Q: The target is a MarR family DNA-binding transcriptional regulator from Ferrimonas.

Target sequence: MAQAQLSKLMDAVEIFRDVYSEIPPQTCLMFMQVCQEEGCSIKDLQERFEMSQASASRNARLLSDRVHSGRQGLGLVELRIDEQDYRIKRAYLTEKGREIRDRLTNIV

Starting nanobody, numbered sequentially: EVQLVESGGGVVQPGGSLRLSCAASGFTFSIYGMSWVRQAPGKGPEWVSRIYGADGAAYYADSVKGRFTISRDNSKNTLYLQMNSLRPEDTALYYCARWSLGREKYYSSSQGTLVTVSS

In silico complex, binder last:
Amino acid sequence: MAQAQLSKLMDAVEIFRDVYSEIPPQTCLMFMQVCQEEGCSIKDLQERFEMSQASASRNARLLSDRVHSGRQGLGLVELRIDEQDYRIKRAYLTEKGREIRDRLTNIV
Amino acid sequence: EVQLVESGGGVVQPGGSLRLSCAASGFTFSIYGMSWVRQAPGKGPEWVSRIYGADGAAYYADSVKGRFTISRDNSKNTLYLQMNSLRPEDTALYYCARWSLGREKYYSSSQGTLVTVSS
Repeated sequence: MAQAQLSKLMDAVEIFRDVYSEIPPQTCLMFMQVCQEEGCSIKDLQERFEMSQASASRNARLLSDRVHSGRQGLGLVELRIDEQDYRIKRAYLTEKGREIRDRLTNIV
Repeated sequence: EVQLVESGGGVVQPGGSLRLSCAASGFTFSIYGMSWVRQAPGKGPEWVSRIYGADGAAYYADSVKGRFTISRDNSKNTLYLQMNSLRPEDTALYYCARWSLGREKYYSSSQGTLVTVSS
């Protein structure tokens, strides 16, 4: 029982590491929260996981299609500006993101 | 439907170089780690190198460190192995593999590409 449960946790971590070998834990948490609630704002994620504004922004960019300095992001989420308040960005899964979600949920 | 097709093998003299390619299809290449594995005549498979999907972090078996370089081009769904300073003990059938969890690995659907190092 306990070994099988730990093996599932290791598998979930390895799914993330296959994409990005040194993926930050906060990036994984943010992604999984988007999987549970697409459309959640970056501010909601920041508050949920007690992140600084800079950290939340950095992790959200890593999950999206770009990071700073032109380096490509992971492409797992799409950030959309809220139609009613353009200061709010909301995260949605991409096709790649949905594939990762499905692999994670297939384990657990 | 996952297909991994290797190419670029051949016969070279010791000290020579070869570049292997692995064309991938049937899966989202950029979200999986990839590996090169080789099998010398009469021996079991030997892991050679691994590369991660997005950050390009690469790892090598001690026997090839400094001589081999793994790389990938996610826009072309292609994995590469640059092999320099080849030695007779590098003679083997080389194949690529999709690395995902130790028990869910997917190996090449082809016979690999043969590298022969001899004078």

A: All structures and binding changes here are computed predictions, not laboratory measurements.

Q: The first trial is p.Arg103His in the binder's CDR3 loop, where the arginine forms a salt bridge with target Asp11. True or false: this variant would outperform the starting design.

A: False, the two are predicted to tie, so the start remains the reference, meaning the best design so far. His103 has no steady target contact, which suggests the salt bridge is dispensable.

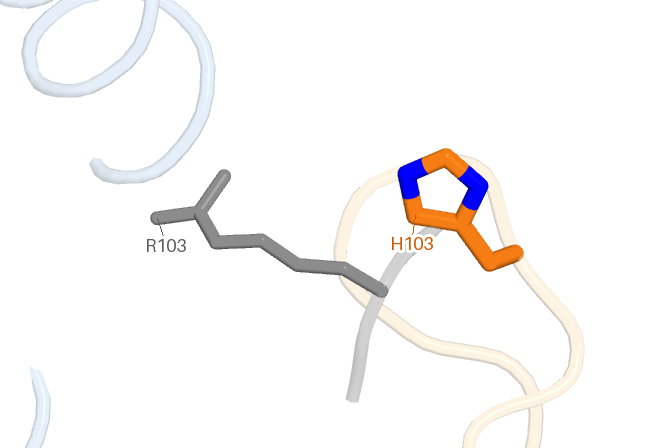
The p.Arg103His swap, with the old binder laid onto the new pose, the old side chain gray and the new orange; target residues, blue in close-ups, are too distant to be drawn here. Throughout, dashed lines are the polar contacts of just the one model drawn; the text counts only contacts that most of the models share.

Q: Binder Ile31 rests against target Val19, Glu99 and Ile100, and binder Gly53 shares a backbone hydrogen bond with target Asp18. Binder Arg103 has its salt bridge, while Tyr106 has no steady partner. What happens with p.Ile31Gly, p.Gly53Ala, p.Arg103Gly and p.Tyr106Gly together?

A: Predicted binding gets far weaker, and the reference stays. The variant cannot be placed reliably on the target. Losing Ile31's packing may contribute, but no single swap can be blamed.

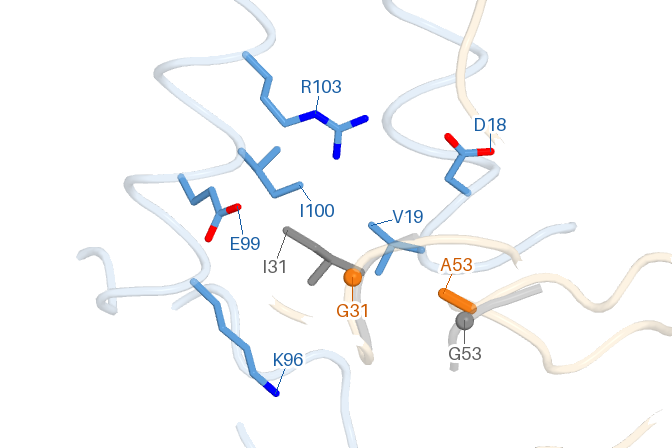
The p.Ile31Gly and p.Gly53Ala swaps, laid onto the earlier pose, near target Asp18, Val19, Glu99 and Ile100.

Q: Suppose p.Lys105Gln is introduced into CDR3, where the lysine makes no lasting target contact. What would happen to binding?

A: It is predicted to improve, and this becomes the reference. Gln105 makes no lasting contact either, so the contacts do not explain the gain.

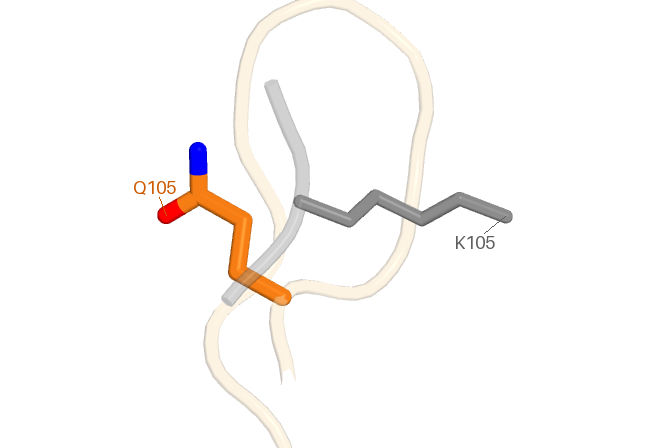
The p.Lys105Gln swap, with no target residue near enough to draw.

Q: In CDR2, Ala54 shares a backbone hydrogen bond with target Val19. True or false: p.Ala54Met would outperform the reference.

A: True, it is predicted to, and the swap is kept. Met54 retains that bond and lies against target Val19 and loop residues Gln72 and Leu74. Its long, flexible, nonpolar side chain probably covers surface that alanine cannot reach.

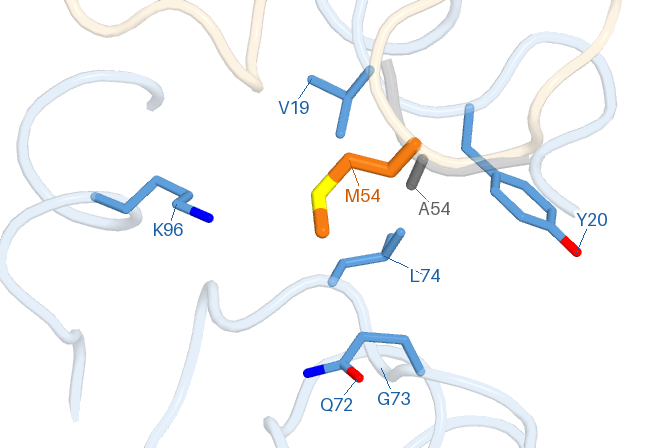
The p.Ala54Met swap with target Val19, Gln72 and Leu74.

Q: Gly33 in CDR1 only grazes Asp18 on a target helix. What happens if we go with p.Gly33Arg?

A: Predicted binding is roughly unchanged, so the reference stays. Arg33 forms salt bridges with target Glu14 and Asp18, and binder Ile31 gains a backbone hydrogen bond to target Arg103. Possible repulsion from target Arg17 may offset this, along with losses nearby: binder Ser100 stops bonding to target Asp18 and Arg103, and binder Leu101 leaves target Ile15.

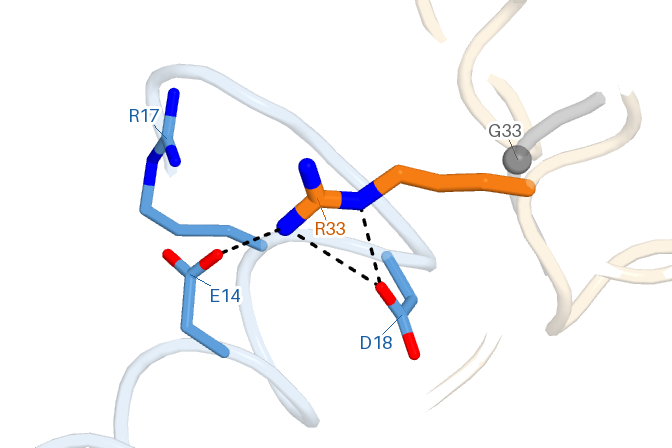
The p.Gly33Arg swap with target Glu14, Arg17 and Asp18.

Q: Suppose p.Gly33Ser, p.Tyr52Asn, p.Ser100Gly and p.Leu101Val come together. Gly33 and Ser100 have the contacts just described, Tyr52 lies against target Arg17, Asp18 and Ser21, and Leu101 against target Asp11 and Ile15. What would happen?

A: Binding is expected to weaken greatly, and the swaps are dropped. No trustworthy pose emerges. Shrinking several contacting side chains plausibly removes too much interface, though their effects cannot be separated.

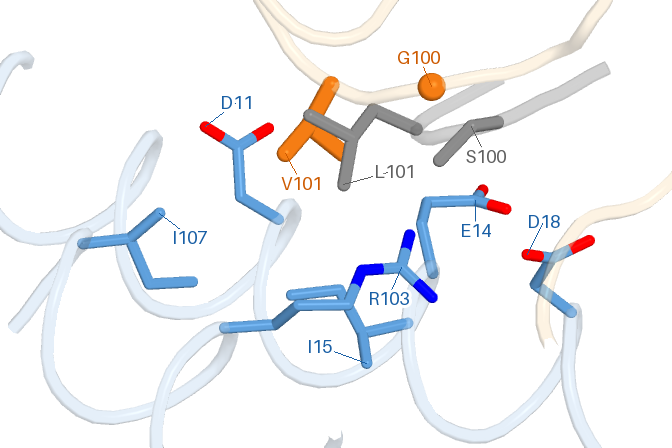
The p.Leu101Val and p.Ser100Gly swaps with target Asp11, Ile15, Asp18 and Arg103.

Q: Binder Tyr32 touches and hydrogen-bonds to target Arg103, and binder Gly102 skims target Glu14. Gly53 and Leu101 still meet the target's Asp11–Val19 stretch. True or false: p.Tyr32Ala, p.Gly53Phe, p.Leu101Ser and p.Gly102His together would beat the reference.

A: False, they are predicted to fall far short, and none is kept. The pose is again too uncertain to read. Lost packing or crowding where the glycines were could be responsible.

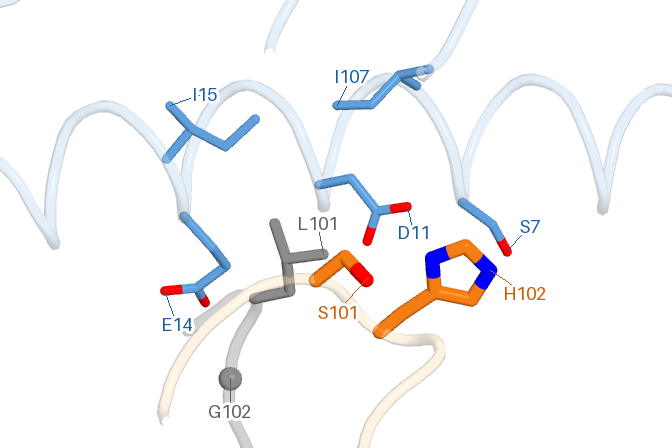
The p.Leu101Ser and p.Gly102His swaps with target Asp11, Glu14 and Ile15.

Q: Thr28 in CDR1 hydrogen-bonds to Glu99 on another target helix. What happens with p.Thr28Gln?

A: Modelled binding gets much weaker, so the reference holds. Gln28 leans on Glu99 without that bond, although binder Tyr32 gains one to the same glutamate. Threonine's short hydroxyl side chain may suit the geometry better in this version of the loop.

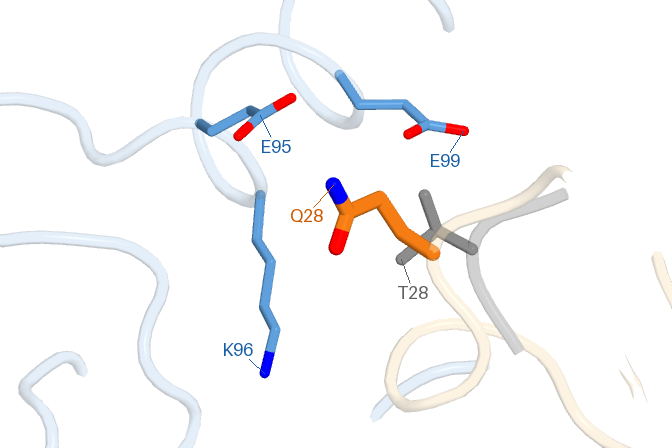
The p.Thr28Gln swap with target Glu95, Lys96 and Glu99.

Q: Suppose a trial combines p.Thr28Gln, p.Ile31Asn, p.Gly33Arg and p.Trp99Tyr. Thr28 bonds to target Glu99, and Ile31 touches target Val19, Lys96, Glu99 and Ile100. Binder Gly33 and Trp99 just brush target Asp18. What would happen?

A: Binding is predicted to improve, and all four swaps enter the reference. Gln28 touches target Lys96 and Glu99, bonding to the latter through its own backbone. Asn31 keeps most of the old packing and hydrogen-bonds to target Glu99 and the Lys96 backbone, while its own backbone bonds to target Arg103. Arg33 bridges to target Glu14 and Asp18, Tyr99 still only brushes Asp18, and binder Tyr32 now rests on target Glu99.

Alone, p.Thr28Gln is very costly and p.Gly33Arg neutral, so their effects appear to depend on the accompanying swaps.

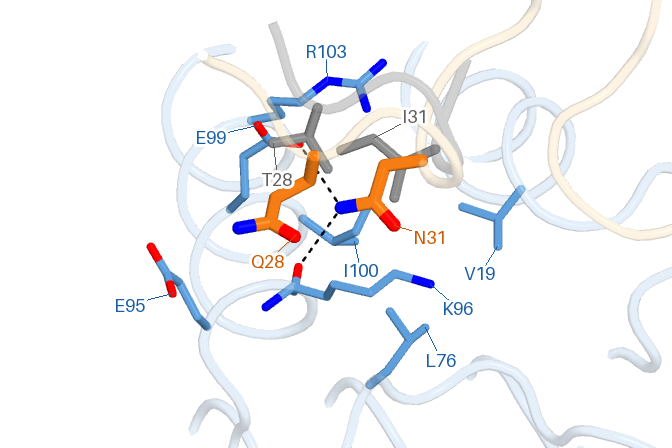
The p.Ile31Asn and p.Thr28Gln swaps with target Val19, Lys96, Glu99, Ile100 and Arg103.

Q: True or false: p.Arg33Ala, replacing the arginine that pairs with target Glu14 and Asp18, would outperform this new reference.

A: False, it is predicted to underperform, and Arg33 stays. Alanine hardly reaches Asp18, and binder Asn31 loses touch with target Val19. The salt bridges seem useful in this setting.

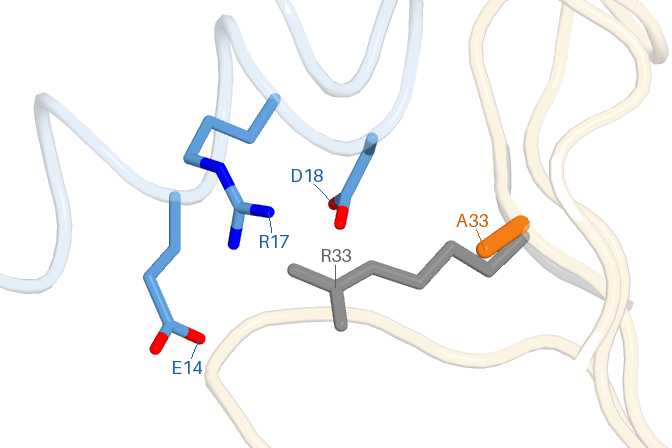
The p.Arg33Ala swap with target Glu14, Arg17 and Asp18.

Q: Leu101 in CDR3 now sits against target Asp11. What happens if we go with p.Leu101Trp?

A: Predicted binding gets weaker, so leucine stays. Trp101 touches both Asp11 and target Ile107, but binder Ser100 loses its bond to target Asp18. The bulky ring may shift the loop unfavorably despite the added contact.

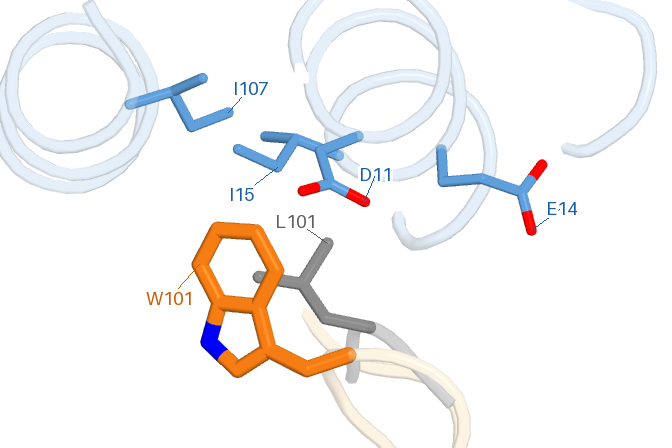
The p.Leu101Trp swap with target Asp11, Ile15 and Ile107.

Q: Binder Tyr32 rests on target Glu99 and Arg103 and hydrogen-bonds to the glutamate. Suppose p.Tyr32Phe is introduced. What would happen?

A: Little change is predicted, and the reference stands. Phe32 loses the hydrogen bond but keeps the packing, suggesting that the ring matters more than its hydroxyl.

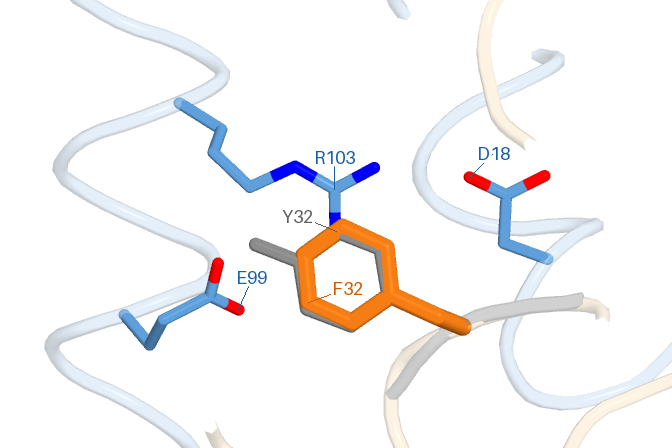
The p.Tyr32Phe swap with target Asp18, Glu99 and Arg103.

Q: True or false: p.Arg33Gly, returning the partner of target Glu14 and Asp18 to the starting residue, would beat the reference.

A: False, it is expected to bind less well and is not kept. As with alanine, the salt bridges vanish and binder Asn31 parts from target Val19. This isolates a benefit of arginine over glycine here, although the two tie in the earlier background.

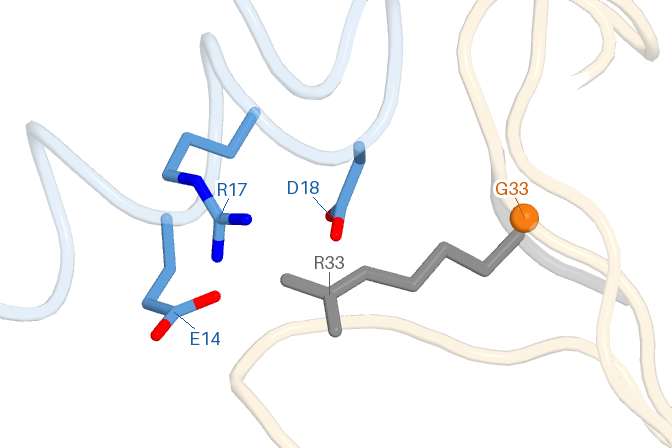
The p.Arg33Gly swap with target Glu14, Arg17 and Asp18.

Q: Binder Asn31 nestles among target Val19, Lys96 and Ile100, with hydrogen bonds to target Lys96, Glu99 and Arg103. What happens with p.Asn31Gln?

A: Computed binding gets weaker, so asparagine stays. Gln31 keeps those contacts except the Glu99 bond. Binder Gln28 loses its packing against target Lys96, and Ser30 its bond to that lysine, while binder Tyr32 stops packing against target Glu99 and gains a bond to target Arg103. The extra methylene probably pushes CDR1 out of its close fit.

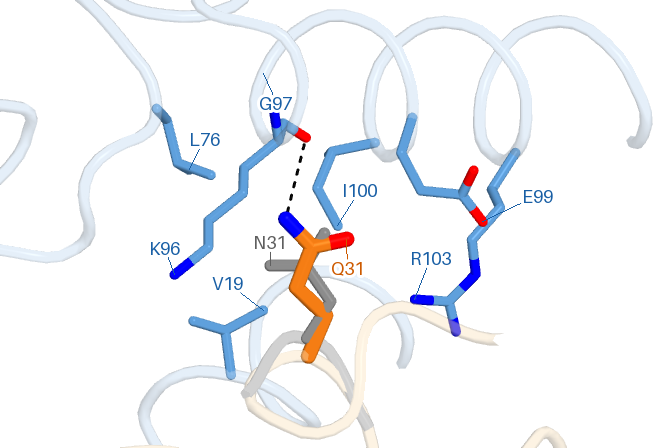
The p.Asn31Gln swap with target Val19, Lys96, Glu99 and Ile100.

Q: Suppose p.Tyr52Leu replaces the CDR2 ring lying across target Arg17, Asp18 and Ser21. What would happen?

A: Binding is predicted to weaken sharply, and the reference holds. Leu52 touches only Ser21. A broad, flat ring apparently spans this junction of helix and loop better than a smaller, branched side chain.

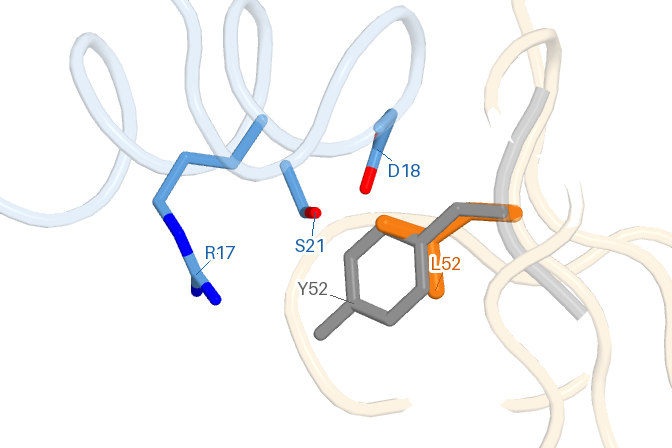
The p.Tyr52Leu swap with target Arg17, Asp18 and Ser21.

Q: Phe27 in CDR1 makes only glancing contact with target Glu99. True or false: p.Phe27Arg would outperform the reference.

A: False, it is predicted to underperform and is dropped. Arg27 gains a salt bridge with target Glu95, so the contacts do not explain the loss. Phenylalanine here often supports the fold of CDR1, which may matter more.

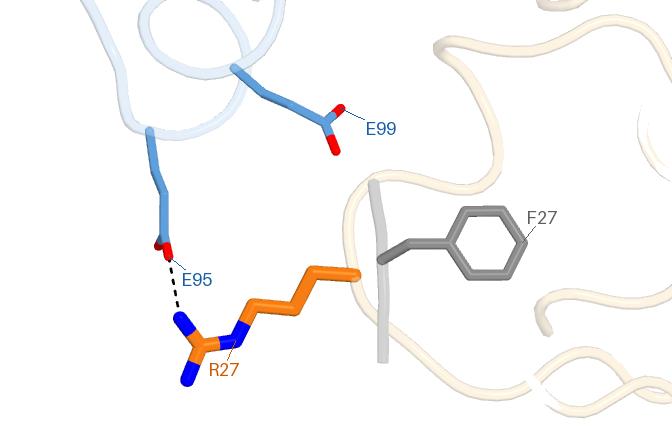
The p.Phe27Arg swap with target Glu95 and Glu99.

Q: Ser100 in CDR3 hydrogen-bonds to target Asp18 and Arg103. What happens if we go with p.Ser100Asn?

A: Very little in the prediction, so serine stays. Asn100 loses both bonds and merely skims target Arg103. These bonds seem to add little, which makes their loss a doubtful explanation for the earlier trials.

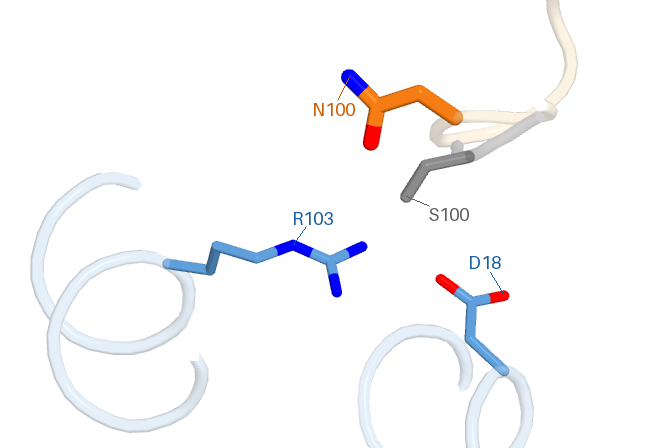
The p.Ser100Asn swap with target Asp18 and Arg103.

Q: Suppose p.Phe27Thr, p.Asn31His, p.Met54Ile and p.Leu101His come together. Phe27 grazes target Glu99, Asn31 bonds along that same helix, Met54 touches target Val19, Gln72 and Leu74, and Leu101 meets target Asp11. What would happen?

A: Predicted binding would be far weaker, and none is kept. Thr27 has no steady contact, His31 loses target Ile100 and the bonds to target Lys96 and Glu99, Ile54 loses target Gln72, and His101 still meets Asp11. Binder Ser30, Tyr32 and Ser100 also lose contacts. Disruption around position 31 is a plausible cause, but this trial does not isolate it.

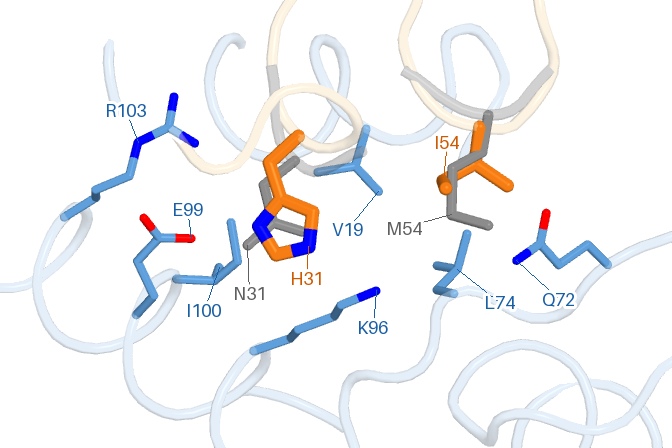
The p.Asn31His and p.Met54Ile swaps with target Val19, Gln72, Leu74, Lys96 and Glu99.

Q: True or false: p.Asn31Lys alone, replacing the asparagine bonded to target Lys96, Glu99 and Arg103, would outperform the reference.

A: False, it is predicted to do far worse. Lys31 reaches the backbone of target Leu74 but gives up target Ile100 and the bonds to Lys96 and Glu99. Binder Ser30 loses its bond to Lys96 and Tyr32 its packing against Glu99, although Gln28 gains a bond to that glutamate. Lysine is probably too long, and its positive charge sits close to that of target Lys96.

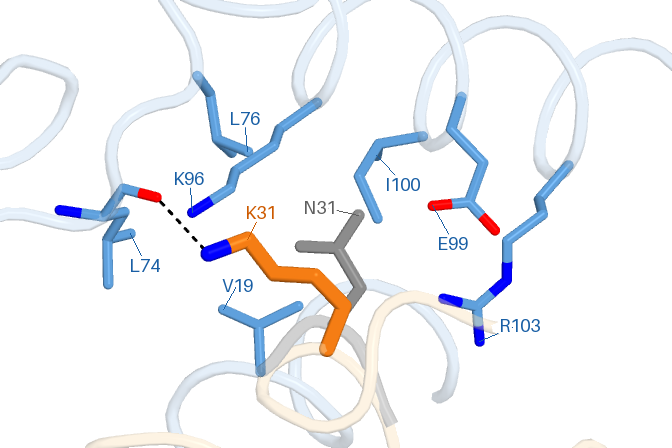
The p.Asn31Lys swap with target Val19, Leu74, Lys96 and Glu99.

Q: Which design comes out best overall?

A: The one carrying p.Thr28Gln, p.Ile31Asn, p.Gly33Arg, p.Ala54Met, p.Trp99Tyr and p.Lys105Gln. It is predicted to bind far better than the start, with a confidently modelled interface.

Final sequence: EVQLVESGGGVVQPGGSLRLSCAASGFQFSNYRMSWVRQAPGKGPEWVSRIYGMDGAAYYADSVKGRFTISRDNSKNTLYLQMNSLRPEDTALYYCARYSLGREQYYSSSQGTLVTVSS

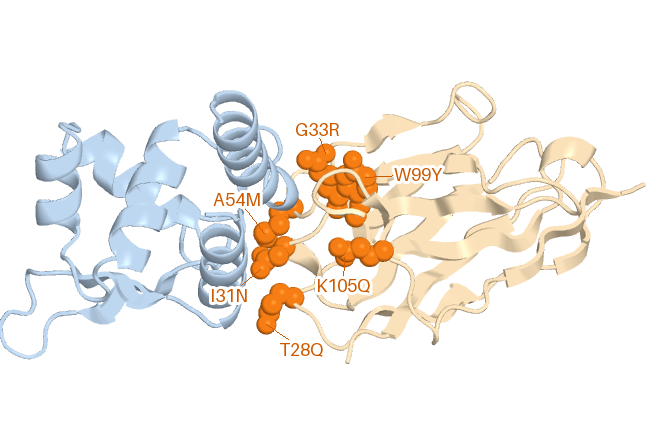
The whole final complex, with the target pale blue, the binder pale orange and side chains that differ from the start as orange spheres.

Q: What does this target want from a binder?

A: The predictions favor a close fit by CDR1 and CDR2. Binder position 31 does best with a short, neutral amide that bonds to the target helix bearing Lys96 and Glu99. Either tyrosine or phenylalanine serves at 32. Arginine at 33 pairs with target Glu14 and Asp18, though its benefit appears only alongside binder Gln28, Asn31 and Tyr99.

In CDR2, they favor tyrosine's broad ring at 52 and a long nonpolar side chain at 54 reaching target Gln72 and Leu74. The backbones of 53 and 54 bond to target Asp18 and Val19. Binder Ser30 and Asp55 bond to target Lys96 and Ser21 respectively, but neither is tested. In CDR3, glutamine is preferred to lysine at 105 for reasons the contacts do not show, while the polar contacts at 100 and 103 look expendable.

The predictions argue against longer or positive side chains at 31, leucine at 52, tryptophan at 101, arginine at 27, glutamine at 28 on its own, and shrinking several contacting residues at once.